# Nanobody mutations against an Archaeoglobaceae plasmid stabilization protein

## The target and the site

The target was a plasmid stabilization system protein from Archaeoglobaceae, or possibly one domain of it. The binder was a 124-residue nanobody (VHH).

Target sequence: MNEVLLHKRVVKFLDKLDKRRKESILKVLKSLENFPLIRADIKKIGNRTYRMRTGDLRIIFDYIKDEDKIFVKLVDFRGKVYKKM

Starting nanobody: QVKLEESGGGSVQTGGSLRLTCAASGRTSSIYSMGWFRQAPGKEREFVSGIFLGSGRTGYADSVKGRFTISRDNAKNTVDLQMNSLKPEDTAIYYCAAVVFPSDDDDGDVKFYWGQGTQVTVSS

Predicted structure:
């Protein structure tokens, strides 16, 4: 349904993870092909920008509906707030 | 604000066909897309097929491509799933889903609505 494209920093983030964790996240990112028909907590946070939360992941992406494209800008783990304190 | 009702489930033998219908009611003009998920015993609910109600563009899970066809009737607010060449692996509860976006100028939750599900059983 959608073409899913990854920002360079997302690719670098994934390359730092162990194999099992990387594969799990790639499965979640592949599900964006079916956006908006995916089972996740999704919020529109800008003109074309969305935040998806699933498990311990936060994913920020742009949805370009005229082109059926999703551009993944950020993937991180939701627990980082406590580490900043 | 959106209610979904599935129909057309049942039992068939391998190679048979079934047609599922999902009827939407309530604030149906706000629905962006509709589709089907399925859940077999002991498995997670998985995407089957979807359709954008504006453009009519469709998508399918790899496991059903070529065998299932999704279609819409915007006047009736229904979406159908024609399931051909059914296999025992297609046995599941099939759920209709609908998605509503916030308006273009607003931020907010992308809202997901589910039907109650309809059983499809495919025997050998």
């Amino acid at each position: 349904m959608n073409e899913v494209l990854l920002h360079k920093r997302v690719v670098k983030f994934l390359d730092k993870l162990d194999k099992r964790r990387k594969e799990s996240i790639l499965k979640v990112l592949k599900s964006l092909e079916n956006f908006p028909l995916i089972r996740a907590d999704i919020k529109k946070i800008g003109n074309r920008t969305y935040r998806m939360r699933t498990g311990d992941l936060r994913i920020i992406f742009d949805y370009i509906k005229d082109e059926d494209k999703i551009f993944v800008k950020l993937v991180d783990f939701r627990g980082k707030v406590y580490k900043k304190m | 604000q959106v209610k979904l009702e599935e129909s057309g489930g049942g039992s068939v033998q391998t190679g048979g066909s079934l047609r599922l219908t999902c009827a939407a009611s309530g604030r149906t003009s706000s629905i962006y897309s509709m589709g089907w998920f399925r859940q077999a015993p002991g498995k997670e609910r998985e995407f089957v097929s979807g359709i954008f109600l504006g453009s009519g563009r469709t998508g399918y899970a790899d496991s059903v491509k070529g065998r299932f066809t999704i279609s819409r009737d915007n006047a009736k607010n229904t979406v159908d799933l024609q399931m051909n060449s059914l296999k025992p692996e297609d046995t599941a509860i099939y759920y209709c889903a609908a998605v509503v976006f916030p308006s273009d100028d607003d931020d907010g939750d992308v809202k997901f609505y589910w039907g109650q599900g309809t059983q499809v059983t495919v025997s050998s």

The site centered on a target loop containing F35, P36, L37, I38 and R39, and on the following strand, D41 to K44. Around these lay the target's N-terminus and the strand residues Y50, Y63 and D68. Numbering runs sequentially along each chain and follows no antibody scheme.

All structures and binding effects described here were computed, and none was measured. Each mutant was made from, and compared with, the best design so far, called the parent. Mutations are always in the binder.

## The K44 strand and the surface around Y63

D107W replaced a CDR3 aspartate that lay against the target's K44 and I45. Predicted binding was far weaker, and the mutant had no reliable bound pose. The indole may have been too bulky for this part of the loop, though there were no contacts to confirm that.

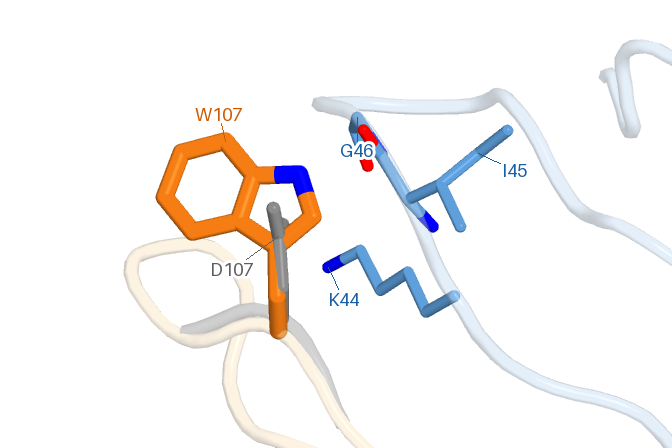
D107W beside the target's K44, I45 and G46, with the old side chain in gray, the new one in orange and target residues in blue. Here and below, any dashes link polar atoms that lie close in one sampled model; the discussion ignores those that don't recur across predictions.

F52R changed a CDR2 phenylalanine that rested on the target's M1 and P36. Predicted binding became stronger, and this mutant became the parent. R52 hydrogen-bonded to the target's N2 and Y63 and formed a salt bridge with its D68, while binder S33 gained contact with target L37. A long, positive side chain probably suited these polar groups, which a phenyl ring could not engage in the same way.

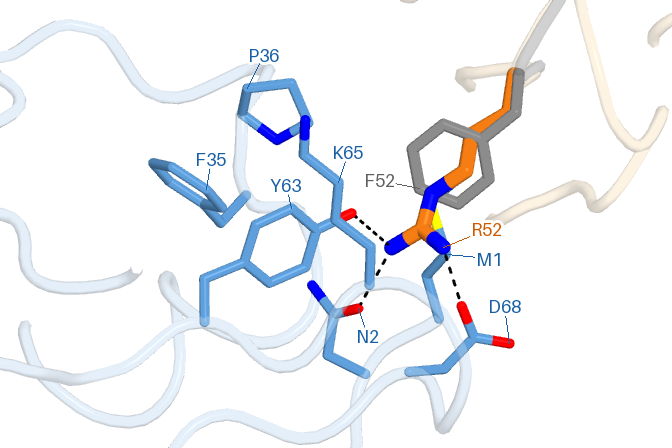
F52R among the target's M1, N2, P36, Y63 and D68.

Y32H, G108D and K111Y came together. In CDR1, Y32 had touched the target's P36, Y63 and K65 and hydrogen-bonded to Y63. In CDR3, G108 had made a backbone hydrogen bond with target K44, and K111 had no steady partner. The combination gave much weaker predicted binding. H32 kept the Y63 bond and Y111 found no partner, but D108 only grazed K44, and binder D104, D106 and D107 also lost contacts with it. That suggested a disturbed CDR3 loop, without isolating a cause.

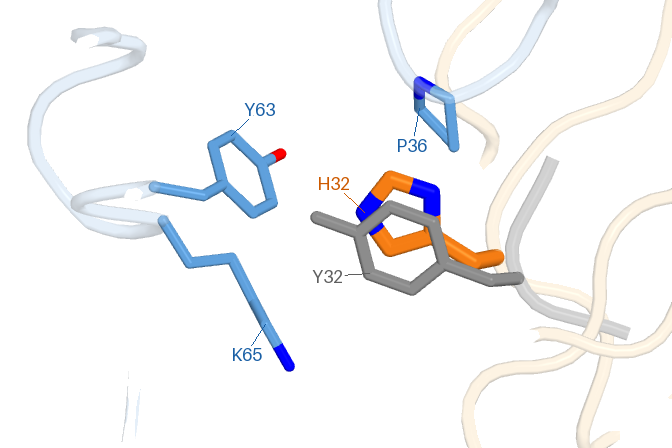
Y32H with the target's P36, Y63 and K65.

V110M lengthened a CDR3 residue that lay against the target's I42 and Y50 and paired its backbone with I42. Predicted binding was essentially unchanged, so the parent stayed. M110 reached the target's F35 and P36 and still touched I42, but the backbone bond was gone, as were some contacts of binder D104 and D107 with the K44 region. The gains and losses may have cancelled.

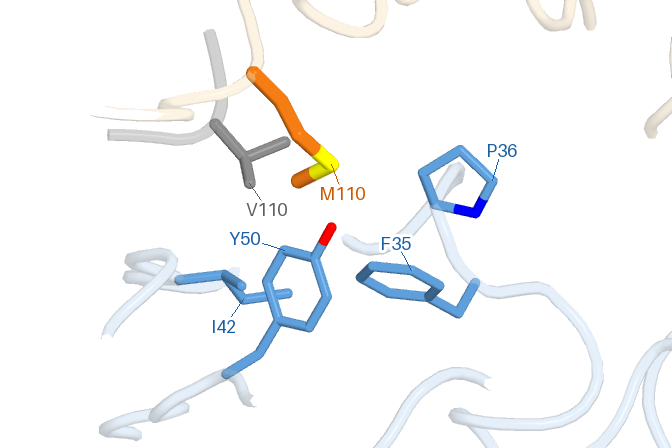
V110M among the target's F35, P36, I42 and Y50.

R52F, D107G and V110Y altered the arginine bonded to the target's N2, Y63 and D68, the aspartate beside its K44 and I45, and the valine on its I42 and Y50. Predicted binding was far weaker, with no dependable pose. Since the starting design had docked with F52, that reversal alone was unlikely to explain the whole loss.

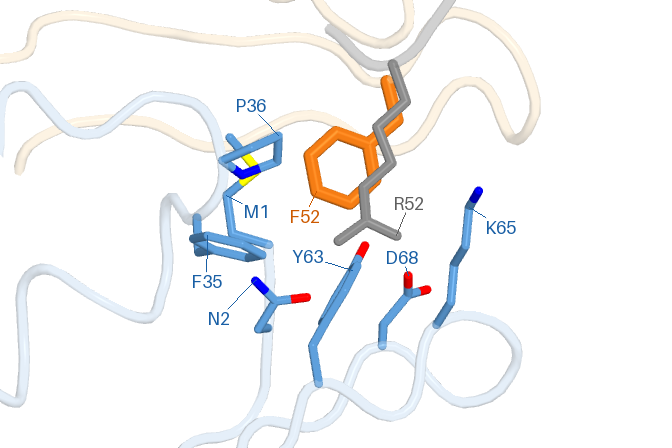
R52F with the target's M1, N2, P36, Y63 and D68.

D107N removed the charge from the aspartate next to the target's K44 and I45. This made little difference to predicted binding, and the mutation was not kept. N107 held both contacts and added hydrogen bonds to the backbone of target I45 and G46. The negative charge seemed dispensable despite the nearby lysine, and the added bonds brought no evident net gain.

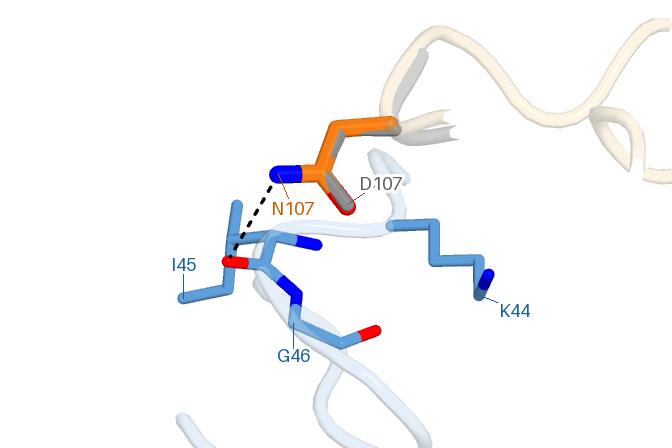
D107N beside the target's K44, I45 and G46.

R52T shortened the side chain that bonded to the target's N2, Y63 and D68. The mutant had weaker predicted binding. T52 made no lasting contact, and binder S33 lost target L37. Polarity alone was apparently insufficient here without arginine's reach and charge.

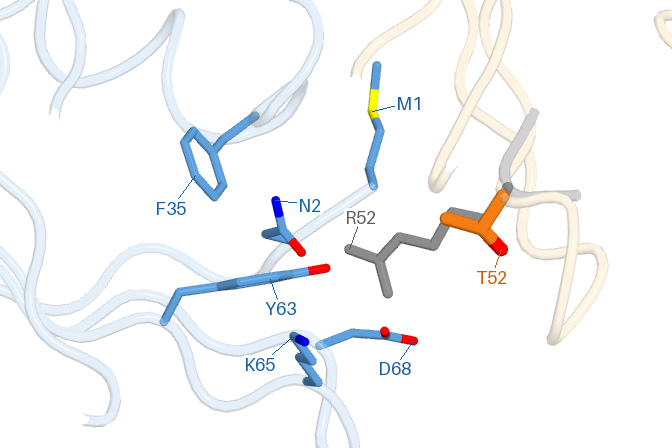
R52T near the target's N2, Y63 and D68.

## CDR1 at P36 and the CDR3 tip

Y32H, S33A and G108D changed the tyrosine on the target's P36, Y63 and K65, the serine on its P36 and L37, and the glycine paired with its K44. Binding was predicted to be much weaker. A33 kept the serine's contacts and D108 kept the backbone bond, but H32 touched only P36, and binder D106 and D107 lost contacts with K44. Either CDR1 or CDR3 could have been responsible.

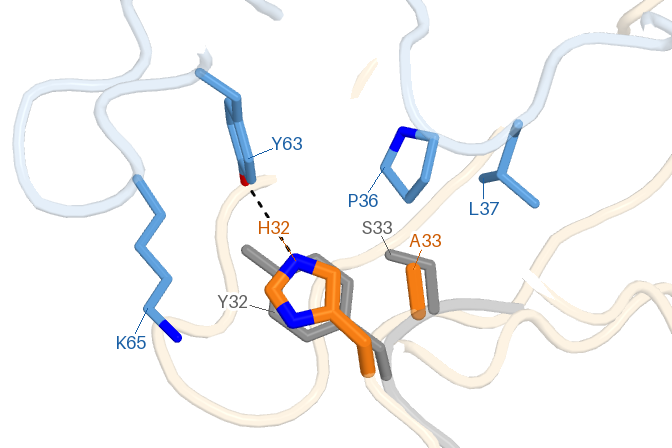
Y32H and S33A with the target's P36, L37, Y63 and K65.

Y32L put an aliphatic side chain in place of the ring that touched the target's P36 and K65 and hydrogen-bonded to its Y63. The result was far weaker predicted binding. L32 retained only P36, and binder F37 and F101 lost target R39 and K65, respectively. A flat ring with a polar group probably suited this spot better than a branched hydrocarbon.

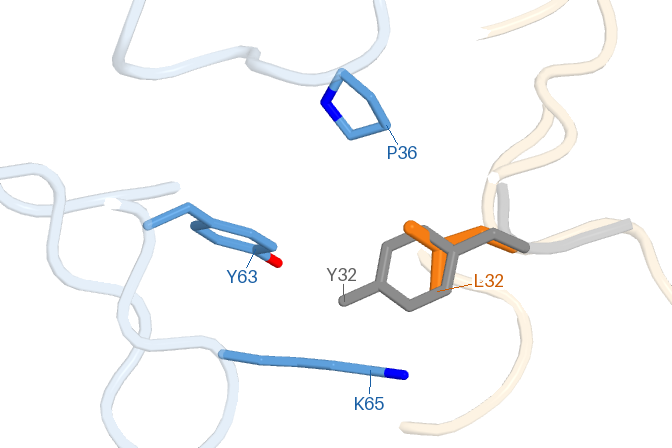
Y32L with the target's P36, Y63 and K65.

Y32H, S103R and D107L were combined. Y32 had its contacts with the target's P36, Y63 and K65, while in CDR3, S103 only brushed target K44 and D107 lay on K44 and I45. Predicted binding was stronger, and all three mutations entered the new parent. H32 kept P36 and the Y63 bond, R103 made a backbone hydrogen bond to K44, and L107 covered K44, I45 and G46. Binder R52 also gained a bond to the backbone of target F35.

Leucine may have fitted the nonpolar parts of K44 and I45 without tryptophan's bulk, but no mutation could be credited individually. Histidine at 32 was evidently tolerable, which cast more suspicion on G108D in the earlier combinations.

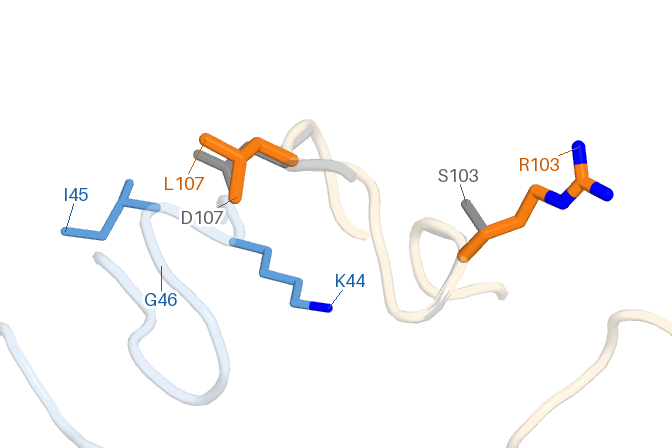
D107L and S103R beside the target's K44, I45 and G46.

## The L37 loop and the adjoining strand

G50R added a long, charged side chain at a CDR2 position that had only skimmed the target's M1 and L37. Predicted binding turned out much weaker. R50 touched L37, but binder framework residue F47 lost that leucine, and binder F37 and R45 lost target R39. The arginine probably took up space needed for the framework to sit close.

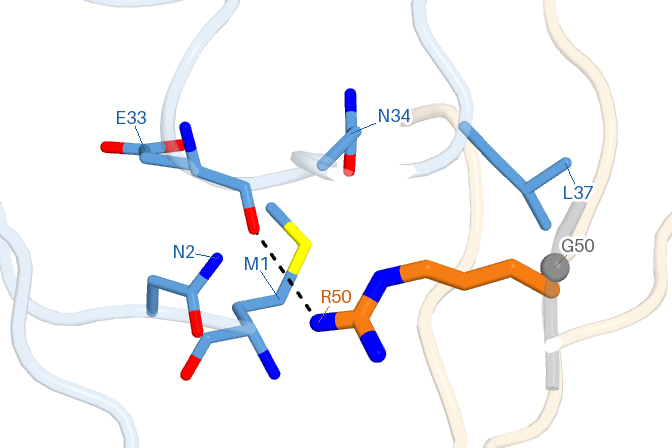
G50R near the target's M1, N34 and L37.

G108D and V110E placed acids at the two CDR3 positions whose backbones paired with the target's K44 and I42. V110 had also rested on target I42 and Y50. The pair made predicted binding far weaker. Both backbone bonds disappeared, leaving D108 in marginal contact with K44, and E110 with target F35 and Y50. A carboxylate probably suited that hydrophobic patch poorly, although G108D could also have accounted for the loss.

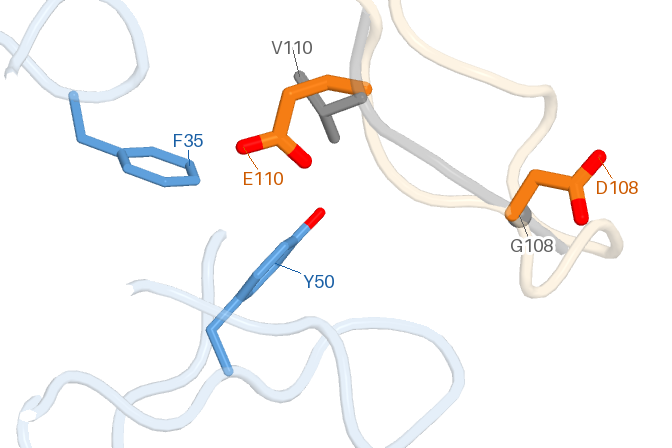
V110E and G108D with the target's F35 and Y50, with the old binder superimposed on the new pose.

F101M and F112Y changed two CDR3 rings, the first lying on the target's F35, P36, Y50 and Y63 and the second on its L37 and I38. Stronger binding was predicted, and the double mutant took over as parent. M101 kept all of those partners except Y63. Y112 hydrogen-bonded to the backbone of target P36 and I38, and binder D106 regained a backbone bond to target K44. The added hydroxyl plausibly satisfied exposed backbone groups while methionine adapted to the aromatic patch, but neither was tested alone.

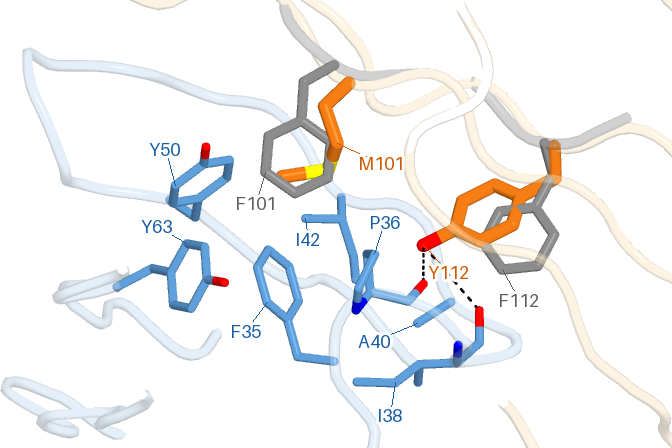
F101M and F112Y among the target's F35, P36, I38, Y50 and Y63.

D109T removed a CDR3 charge that formed a salt bridge with the target's K43 but also sat near its acidic D41. Predicted binding stayed about level, and D109 was retained. T109 made only glancing contact with target I42 and K43. Losing an attraction and a repulsion together may have left the balance unchanged.

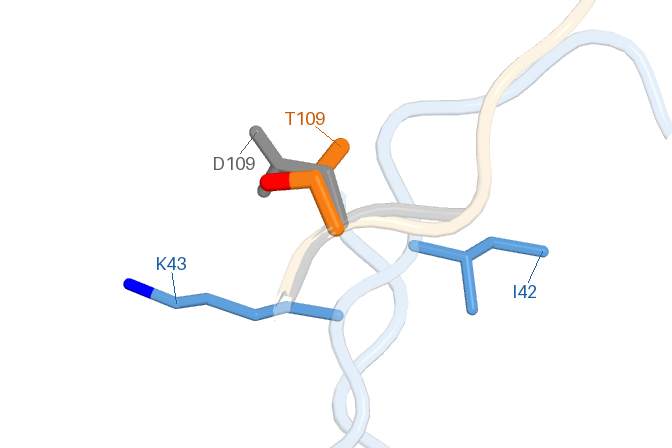
D109T beside the target's I42 and K43.

## The surroundings of P36, L37 and M1

V99L and G108H enlarged a CDR3 valine seated on the target's P36 and L37 and the glycine paired with its K44. Predicted binding was much weaker, and no convincing complex emerged. Crowding at either position was possible, but the two could not be separated.

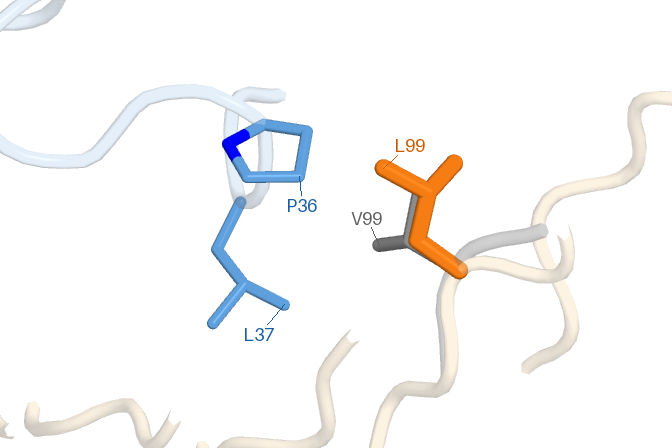
V99L with the target's P36 and L37, with the mutant superimposed on the parent's pose.

R57W replaced a CDR2 arginine that touched the target's M1 and formed a salt bridge with its D68. There was no appreciable change in predicted binding, and the parent was kept. W57 touched only M1, and a few binder contacts elsewhere were lost. This salt bridge appeared expendable, perhaps because binder R52 already paired with D68.

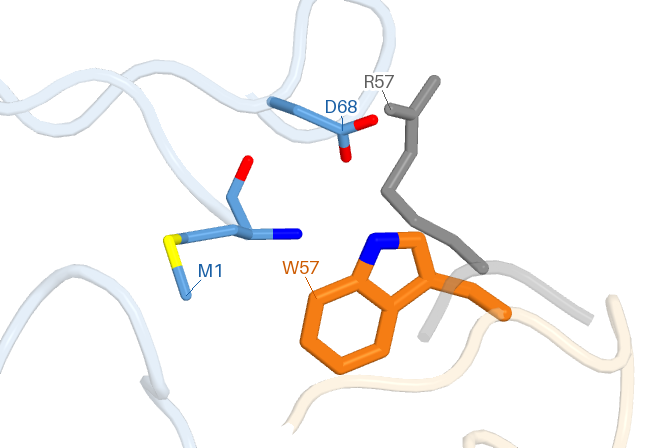
R57W with the target's M1 and D68.

G35E, G59N and Y112K were introduced together. Binder G35 in CDR1 and G59 in CDR2 had lightly touched the target's L37 and M1, respectively, and Y112 had bonded to the backbone of its P36 and I38. This mutant showed far weaker predicted binding and no trustworthy pose. Placing charges beside the hydrophobic L37 and I38 was a plausible cause, though no contacts were available to check it.

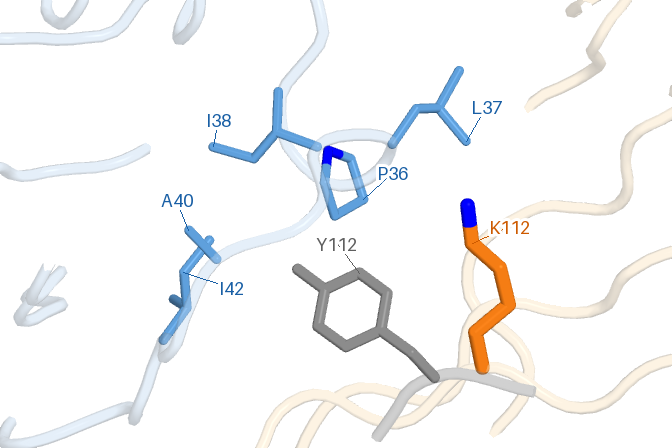
Y112K near the target's P36, L37 and I38.

G50F and G108P replaced the glycine near the target's M1 and L37 and the one bonded to its K44. Together they left predicted binding much weaker. F50 contacted target M1, N34 and L37, and P108 kept a backbone bond to K44. However, binder S33 lost target P36 and L37, and binder F37 lost target R39. The ring may have displaced its neighbors, and proline may have strained CDR3.

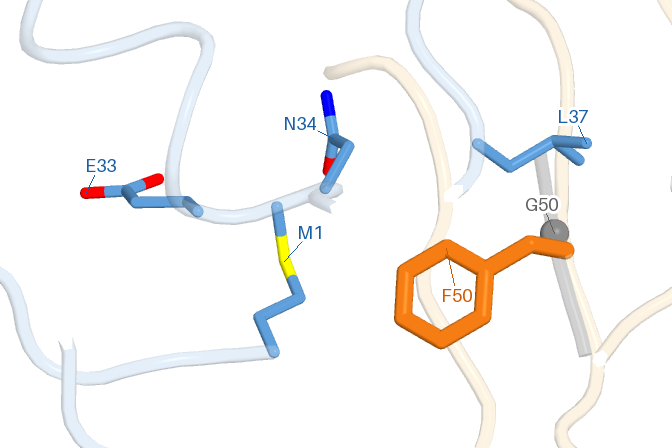
G50F among the target's M1, N34 and L37.

G50I tested a smaller hydrophobic side chain on its own at the glycine near the target's M1 and L37. Predicted binding was weaker, though less severely than with arginine. I50 touched L37, while binder S33 and F47 lost it and binder R52 lost target M1. As with the other replacements here, the new contact seemed to come at the expense of existing ones.

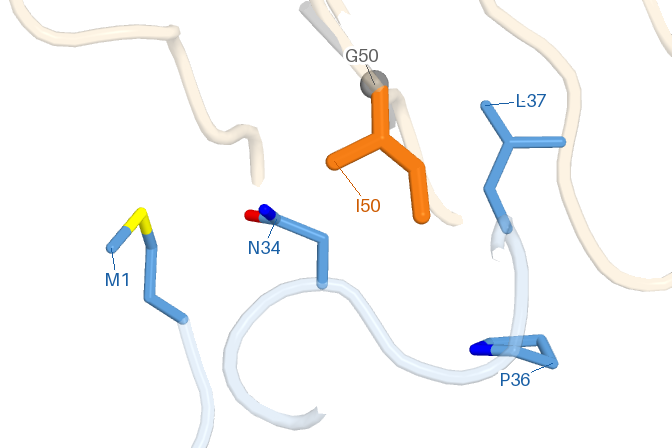
G50I near the target's M1, P36 and L37.

## What the target asked of a binder

The best design carried Y32H, F52R, F101M, S103R, D107L and F112Y. Its predicted binding was far stronger than that of the starting nanobody, and its interface was modelled with confidence.

Final sequence: QVKLEESGGGSVQTGGSLRLTCAASGRTSSIHSMGWFRQAPGKEREFVSGIRLGSGRTGYADSVKGRFTISRDNAKNTVDLQMNSLKPEDTAIYYCAAVVMPRDDDLGDVKYYWGQGTQVTVSS

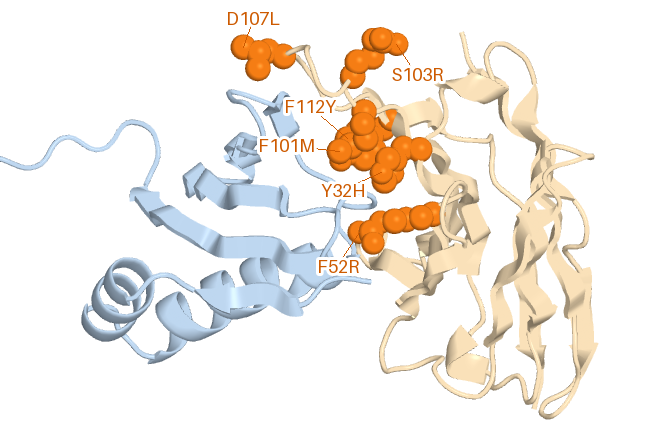
The final complex, with the target in pale blue, the binder in pale orange and the side chains that differ from the start as orange spheres.

The predictions favored a close, largely nonpolar fit around the target's P36 and L37, supplied by binder S33, F37, F47, V99 and M101. Y112 added hydrogen bonds to that loop's backbone, although its benefit was seen only together with M101. At binder position 32, tyrosine or histidine was preferable to leucine.

The clearest single preference was for arginine at binder position 52, long enough to reach the target's N2, Y63 and D68. The charges at binder positions 57 and 109 mattered little to predicted binding.

Along the target's I42 to K44 strand, the predictions favored a CDR3 held largely by backbone hydrogen bonds. Binder position 107 accepted medium-sized side chains, whether aspartate, asparagine or leucine, and position 110 accepted the hydrophobic valine or methionine.

The changes to avoid were tryptophan at binder position 107 and added bulk at binder G50, which probably left room for target L37. Binder G108 was also best left alone, since every mutant that replaced it had far weaker predicted binding, although each carried other mutations too. Throughout, a new contact counted for little when neighboring residues lost theirs.